Scientist: What is the target, and where does the binder sit?

Colleague: It is a retrotransposon Copia-like N-terminal domain-containing protein from Pentapetalae, possibly just one domain of it. The binder, a nanobody, covers a largely hydrophobic helical surface and nearby loops carrying acidic residues. Everything said here about structures and binding comes from computation, not measurement.

Scientist: The target sequence is: MTGKEKTSPKFEDPNHPLYLHHSDHPGVVLVSQPLAEDNYSTWSRAMMMALRAKNKVGFVDGSLEKPGSSSADELQQWNRCNDMVKSWLLNSLSREIAPSVIYCDLALEIWALEIWVELKERF

The starting nanobody is: QVQLQESGGGLVQAGGSLRLSCAASGSNISTSLNGWYRQAPGKQREFVAISVRDFKQYAGSVKGRFTISRDNAKNTVYLQMNSLEPEDTAVYYCNVLQRGGRYWGQGTQVTVSA

A model of the two together, with the target as the first chain:
């Protein structure tokens, strides 16, 4: 794509929280080792570093709130970014939380579920 | 069946406080992701707070003013809302996310007058 799905010029600023680099896509693997029971501390640090480098920490710490419907351009871009972060978290997903993830609308919810798996909290 | 019943909403003046309660049945809140969301008129439902075990996360607009907590013995989730502002006016929904699905209460109205 390319220029067919052009975003608003403000979202092309690499420092804007809703910026997405052209190489960003759902299949990108941000951390080399998937989340497992015995590596949460290492995985969490690596994932947080990757999200910070992409300026996307706000989608998992709650600081970057979903805009209201009156900001249609911003809402559309926010949803796009949120889905991208969800996809990146899914790529490191342990099999134990996969059935719950389909009910998550927000990347921060997936982040919380991955913490829950590390704490060995079960149904 | 998971059932959630919110209570504690009402009318309060700006600067005031309210405590919302969400009584759960059919689910053990100690082993689920618990959340509060809100929807103001004409707006989409938005995240307010979530909790799983000791982990908590808040929307930036309420951080420092709102606290999510729970009482496992009563199977109840709470939202303490302090320093309320007119912009906090909304229907507040509690939510449980667990392996079998995502469940919502019917909501409780919070109205903050200037």
């Amino acid at each position: 794509m390319t220029g067919k799905e052009k975003t608003s010029p403000k979202f092309e600023d690499p420092n804007h929280p809703l910026y997405l680099h052209h190489s960003d896509h759902p299949g990108v693997v941000l951390v080399s080792q998937p989340l497992a029971e015995d590596n949460y501390s290492t995985w969490s640090r690596a994932m947080m570093m990757a999200l910070r480098a992409k300026n996307k920490v706000g989608f998992v710490d709650g600081s970057l709130e979903k805009p209201g419907s009156s900001s249609a351009d911003e809402l559309q871009q926010w949803n796009r970014c949120n889905d991208m972060v969800k996809s990146w978290l899914l790529n490191s997903l342990s099999r134990e939380i996969a059935p719950s993830v389909i009910y998550c609308d927000l990347a921060l919810e997936i982040w919380a579920l991955e913490i829950w798996v590390e704490l060995k909290e079960r149904f | 069946q998971v059932q959630l019943q919110e209570s504690g909403g009402g009318l309060v003046q700006a600067g005031g406080s309210l405590r919302l309660s969400c009584a759960a049945s059919g689910s053990n809140i100690s082993t689920s992701l618990n959340g509060w969301y809100r929807q103001a008129p004409g707006k989409q439902r938005e995240f307010v707070a979530i909790s799983v075990r000791d982990f908590k996360q808040y929307a930036g607009s309420v951080k420092g003013r709102f606290t999510i907590s729970r009482d496992n013995a009563k199977n109840t989730v709470y939202l303490q809302m302090n320093s309320l502002e007119p912009e906090d006016t909304a229907v507040y929904y509690c939510n449980v996310l667990q392996r079998g699905g995502r469940y919502w209460g019917q909501g409780t109205q919070v109205t903050v007058s200037a």

Numbering runs sequentially along each chain, not by an antibody scheme. The first trial is G101Y in CDR3, where the glycine only grazes the target's Y103. What happens?

Colleague: Predicted binding is greatly reduced, and the variant has no reliable pose. The loop may need glycine's flexibility, or lack room for a ring.

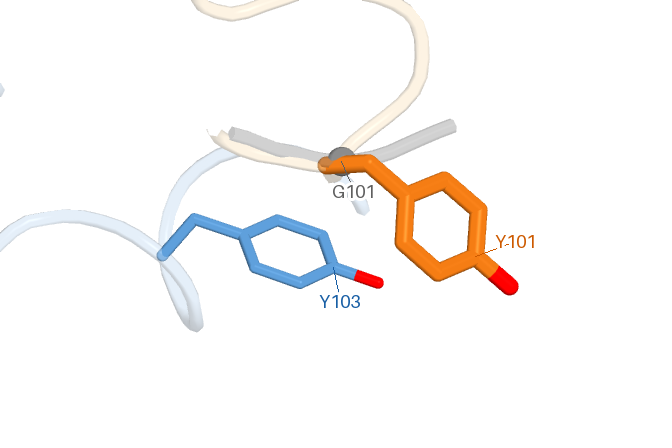
G101Y beside target Y103, with the old side chain in gray, the new one in orange and target residues in blue. Each close-up shows one of several predicted models, with close polar atoms joined by dashes; some don't hold up in repeat predictions, and the text doesn't count them.

Scientist: Next come Q57Y and Y58T in CDR2. Q57 hydrogen-bonds to the backbone of target V60 and rests against D61, while Y58 brushes D61 and G62.

Colleague: The pair is predicted to weaken binding. The placement becomes uncertain, so there are no dependable contacts to explain the loss or assign it to either mutation.

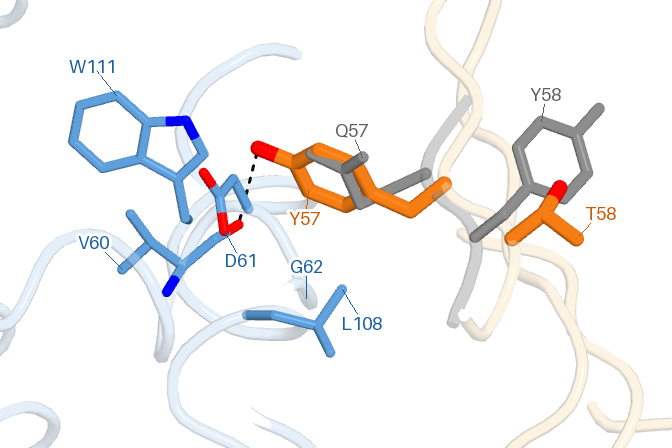
Q57Y and Y58T with target V60, D61 and G62.

Scientist: What about R53G in CDR2? The arginine lies against target L119 and E121, forming a salt bridge with the latter.

Colleague: Predicted affinity increases, making this the best design so far. G53 keeps only a light touch on L119, but the binder's G100 gains a backbone hydrogen bond to target Y103, and its E46 no longer sits close to the like-charged target E65. Removing the long side chain may let the nanobody settle better, outweighing the lost salt bridge.

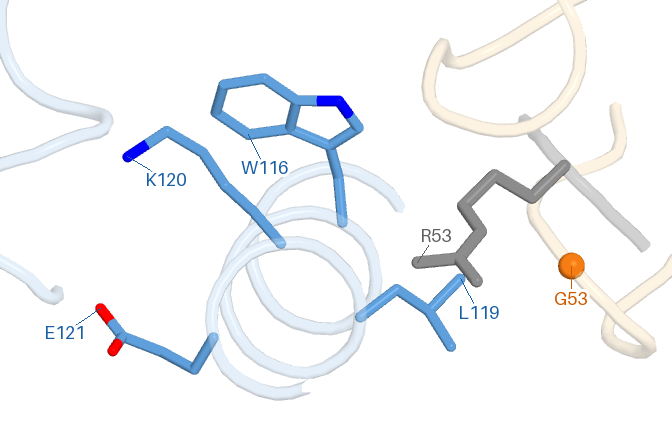
R53G with target W116, L119 and E121.

Scientist: With G53 in place, the next trial is V52I. This CDR2 valine packs against target W116.

Colleague: Predicted binding is essentially unchanged, so valine stays. Isoleucine reaches A112 as well as W116, but the binder's E46 is again near target E65. Small gains and costs may cancel.

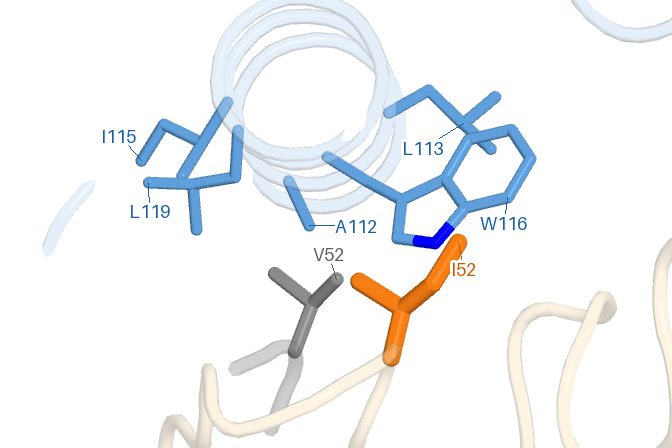
V52I with target A112 and W116.

Scientist: How do I50G and G101D fare together? I50, in CDR2, contacts target L108, and G101 skims Y103.

Colleague: They are predicted to weaken binding sharply, and no trustworthy pose emerges. Glycine removes a hydrophobic side chain, while aspartate adds negative charge near an acidic surface and stiffens the loop. Either could be responsible.

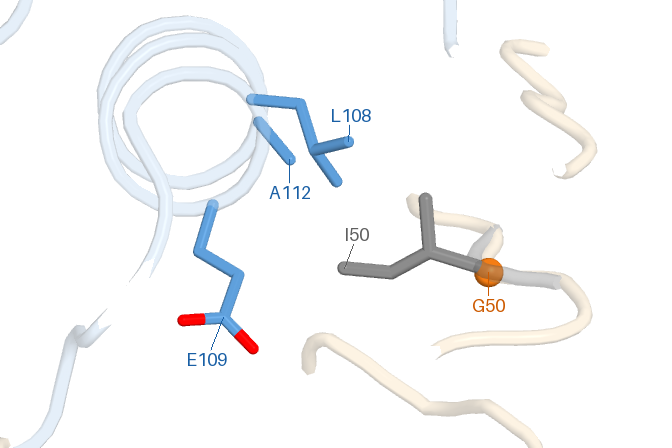
I50G with target L108, E109 and A112.

Scientist: Then there are F55M and R102L. F55, in CDR2, sits on target A112 and I115. R102, in CDR3, lies against Y103, hydrogen-bonds to its backbone and forms a salt bridge with E109.

Colleague: Predicted affinity decreases steeply, with the binding mode unresolved. Leucine cannot replace arginine's polar bonds, and methionine lacks the flat ring, so both are plausible causes.

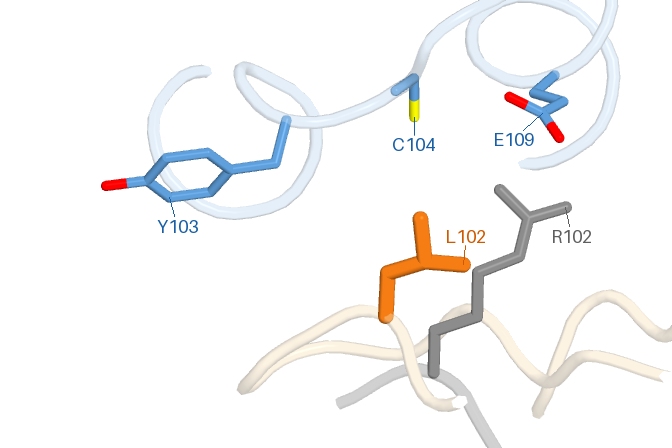
R102L with target Y103, C104 and E109.

Scientist: Suppose R102F is paired with R99Y. R102 has those same contacts, and R99, also in CDR3, hydrogen-bonds to the backbone of target E96.

Colleague: Predicted binding is much reduced, and the nanobody cannot be placed with confidence. Losing two positive charges against an acidic patch may be costly, though their effects cannot be separated here.

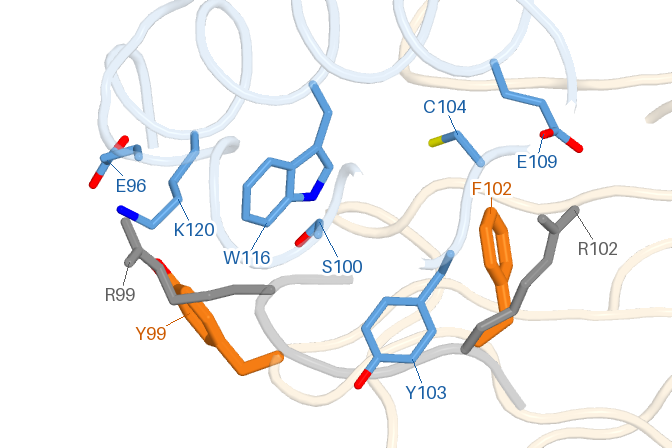
R99Y and R102F with target E96, Y103 and E109.

Scientist: The next trial combines F55Y and R99P. F55 rests on target A112 and I115, and R99 has its bond to E96.

Colleague: This pair is predicted to strengthen binding, and both mutations are carried forward. Y55 keeps the contact with I115, and the binder's P99 packs against target W116. Tyrosine preserves the ring and proline may steady CDR3, but neither can be credited alone. The arginine at 99 appears dispensable.

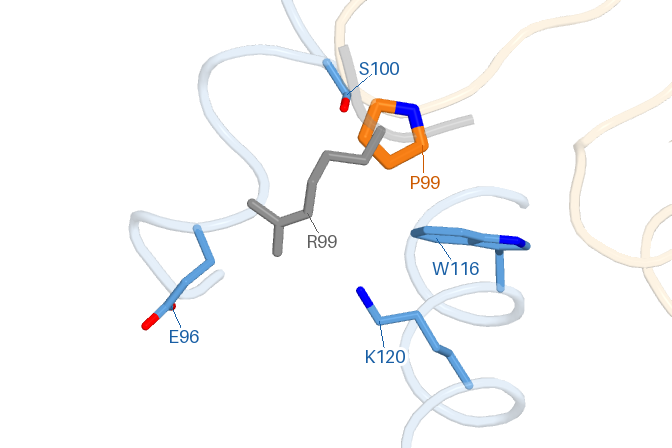
R99P with target E96, S100 and W116.

Scientist: And Q57I? In the best design so far, the glutamine lies against target D61.

Colleague: Predicted affinity stays about level, so the mutation is not kept. Isoleucine also contacts D61, while the binder's K63 loses a hydrogen bond to that residue's backbone. Position 57 seems not to need a polar side chain.

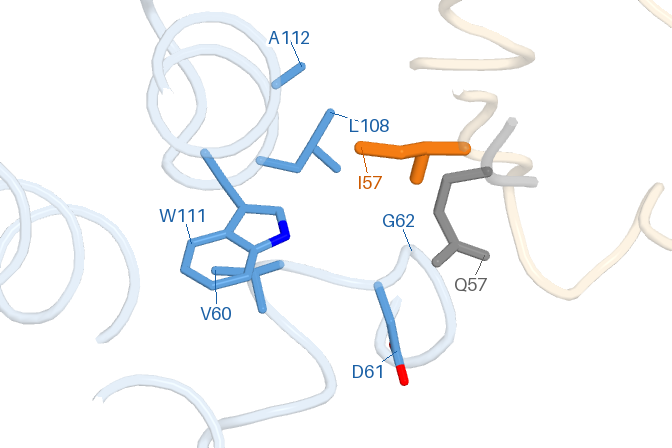
Q57I with target V60, D61 and L108.

Scientist: What do I50V and G101T do? I50 leans on target L108, and G101 has its faint contact with Y103.

Colleague: Predicted binding is heavily reduced. Valine scarcely reaches L108, and threonine adds little at Y103. Two backbone hydrogen bonds appear elsewhere, but the binder's Q44 loses its bond to target K66, and its A59 leaves target E65. Poorer packing at 50, strain at 101, or both could underlie the loss.

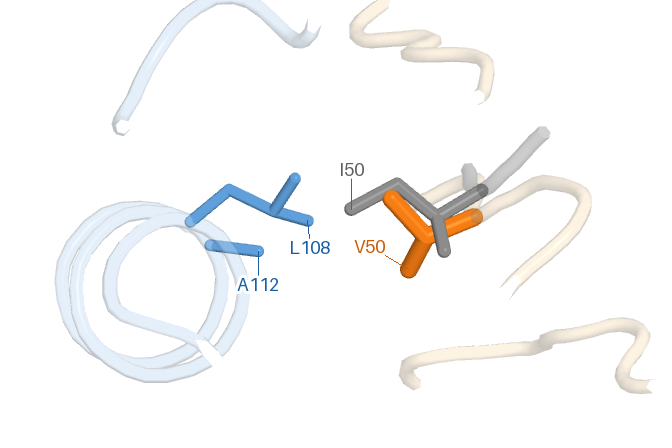
I50V with target L108 and A112.

Scientist: Now V52I and Q57I come together. V52 currently touches target I115 and W116, and Q57 touches D61.

Colleague: Predicted binding is improved, and this becomes the best design so far. I52 packs against A112 and W116, while I57 reaches L108 as well as D61. The binder's Y55 now contacts target W111 and hydrogen-bonds to it. The isoleucines may jointly seat CDR2 more snugly on the helix. Each was neutral alone, although V52I was tried before Y55 and P99 were present.

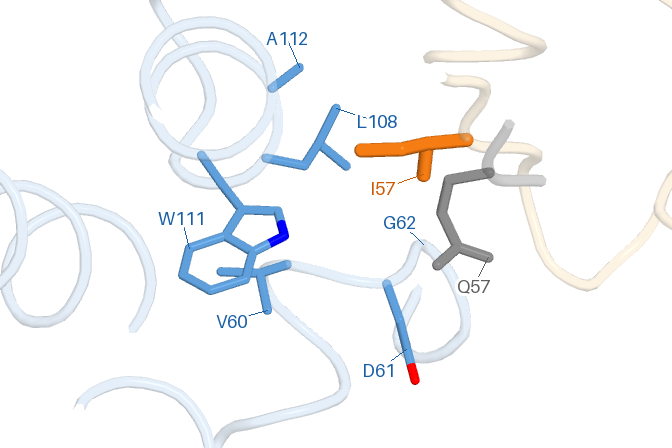
Q57I with target D61, L108 and W111.

Scientist: From there, what about G53S and R102Y? G53 grazes target W116. R102 holds Y103 through packing and a backbone hydrogen bond, and forms salt bridges with D105 and E109.

Colleague: Predicted affinity decreases. Serine only brushes L119. Tyrosine still lies against Y103 and hydrogen-bonds to E109, but both salt bridges and the backbone bond are gone. That is a likely cost, though serine may contribute.

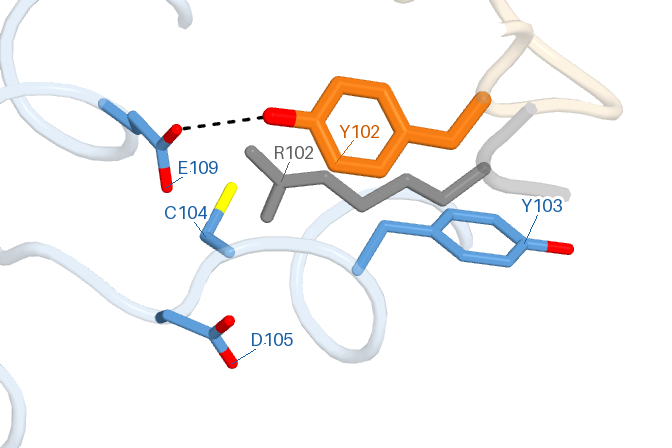
R102Y with target Y103, D105 and E109.

Scientist: Consider I50R with Y55I. I50 contacts target L108 and E109. Y55 spans W111, A112, I115 and L119, with a hydrogen bond to W111.

Colleague: These are predicted to weaken binding severely, leaving no dependable pose. Arginine puts bulk and charge beside a leucine, and isoleucine has neither tyrosine's reach nor its hydroxyl. Either could disrupt the hydrophobic patch.

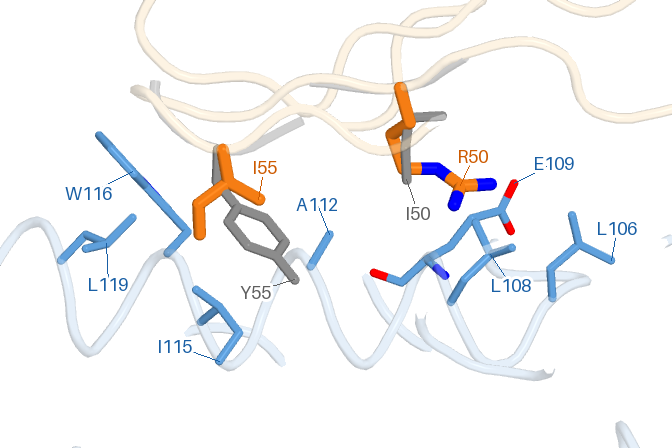
I50R and Y55I with target L108, A112 and I115.

Scientist: Next are P99R and G101L. The binder's P99 lightly touches the target's own P99 and S100, and G101 skims Y103.

Colleague: There is a large decrease in predicted affinity. Neither new residue holds a lasting contact, and the binder's L97 comes away from target S100, Y103 and C104. Earlier designs accommodated arginine at 99, so I suspect the leucine more, particularly as every variant replacing G101 has fared badly.

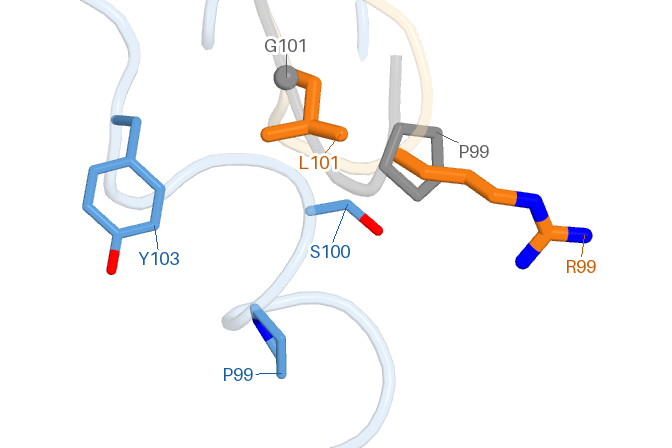
P99R and G101L with target P99, S100 and Y103.

Scientist: How about L97A with P99G, both in CDR3? L97 nestles against target S100, Y103 and C104, while the binder's P99 brushes target P99 and S100.

Colleague: Predicted binding is strongly reduced. Alanine makes no consistent contact, glycine remains marginal, and the binder's G100 loses its backbone bond to target Y103. The loop may have lost a hydrophobic anchor, some rigidity, or both.

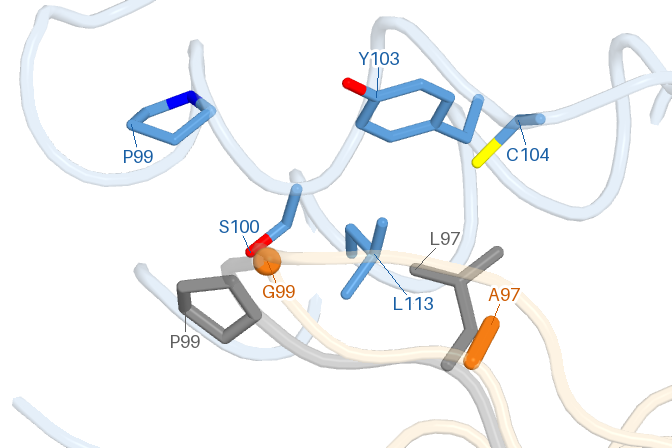
L97A and P99G with target S100, Y103 and C104.

Scientist: And L33A with I52R? L33, in CDR1, lies against target E109 and L113, and I52 against A112 and W116.

Colleague: The combination is predicted to weaken binding. Alanine hardly reaches L113, while arginine contacts W116 and L119 but leaves A112. The binder's I50 also slips off target L108. This suggests disturbed hydrophobic packing, without showing which mutation matters more.

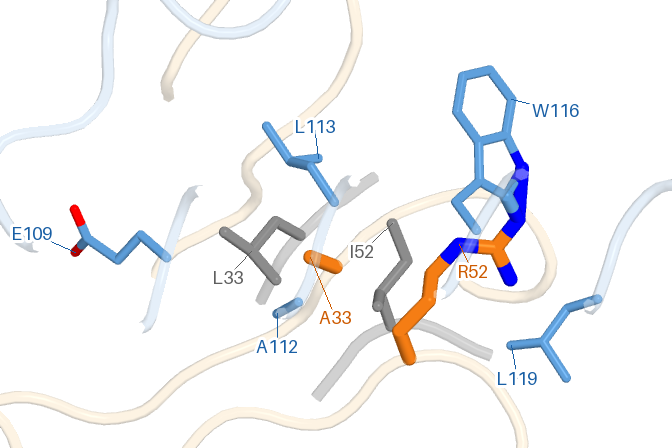
L33A and I52R with target A112, L113 and W116.

Scientist: Which design is best overall?

Colleague: The one carrying V52I, R53G, F55Y, Q57I and R99P. Its predicted binding is greatly improved over the start, and its interface is modelled with confidence.

Its sequence is: QVQLQESGGGLVQAGGSLRLSCAASGSNISTSLNGWYRQAPGKQREFVAISIGDYKIYAGSVKGRFTISRDNAKNTVYLQMNSLEPEDTAVYYCNVLQPGGRYWGQGTQVTVSA

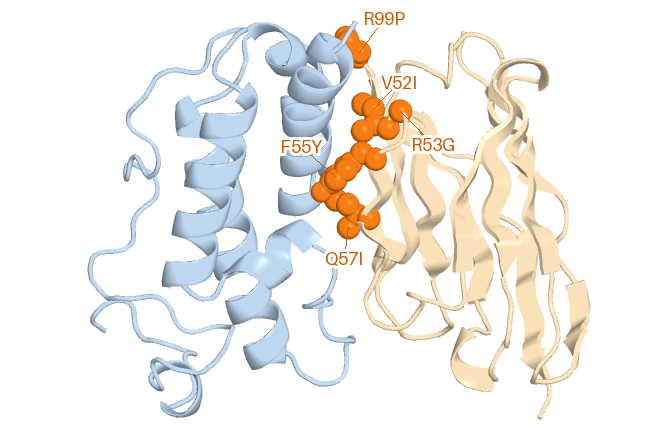
The whole final complex, with the target in pale blue, the binder in pale orange and side chains that differ from the start as orange spheres.

Scientist: So what does this target want from a binder?

Colleague: The predictions favor hydrophobic cover for the target helix from L108 to L119. The binder supplies it with L33, F47, isoleucines at 50, 52 and 57, and a tyrosine at 55 that also hydrogen-bonds to target W111. Glycine is preferred to arginine at 53, even at the price of a salt bridge.

In CDR3, they favor leucine at 97 against target Y103, proline at 99, glycine at 101, and arginine at 102 to pair with target D105 and E109. The binder's Y37 also hydrogen-bonds to E109, and its G60 and S61 hold the target loop at G62 and E65, though none of those three was varied.

The predictions argue against replacing the binder's G101, removing the charge at 102, shrinking 33, 50 or 97, or putting arginine at 50 or 52. Of these warnings, only the one at 101 has support from a single mutation, while the rest are inferred from pairs.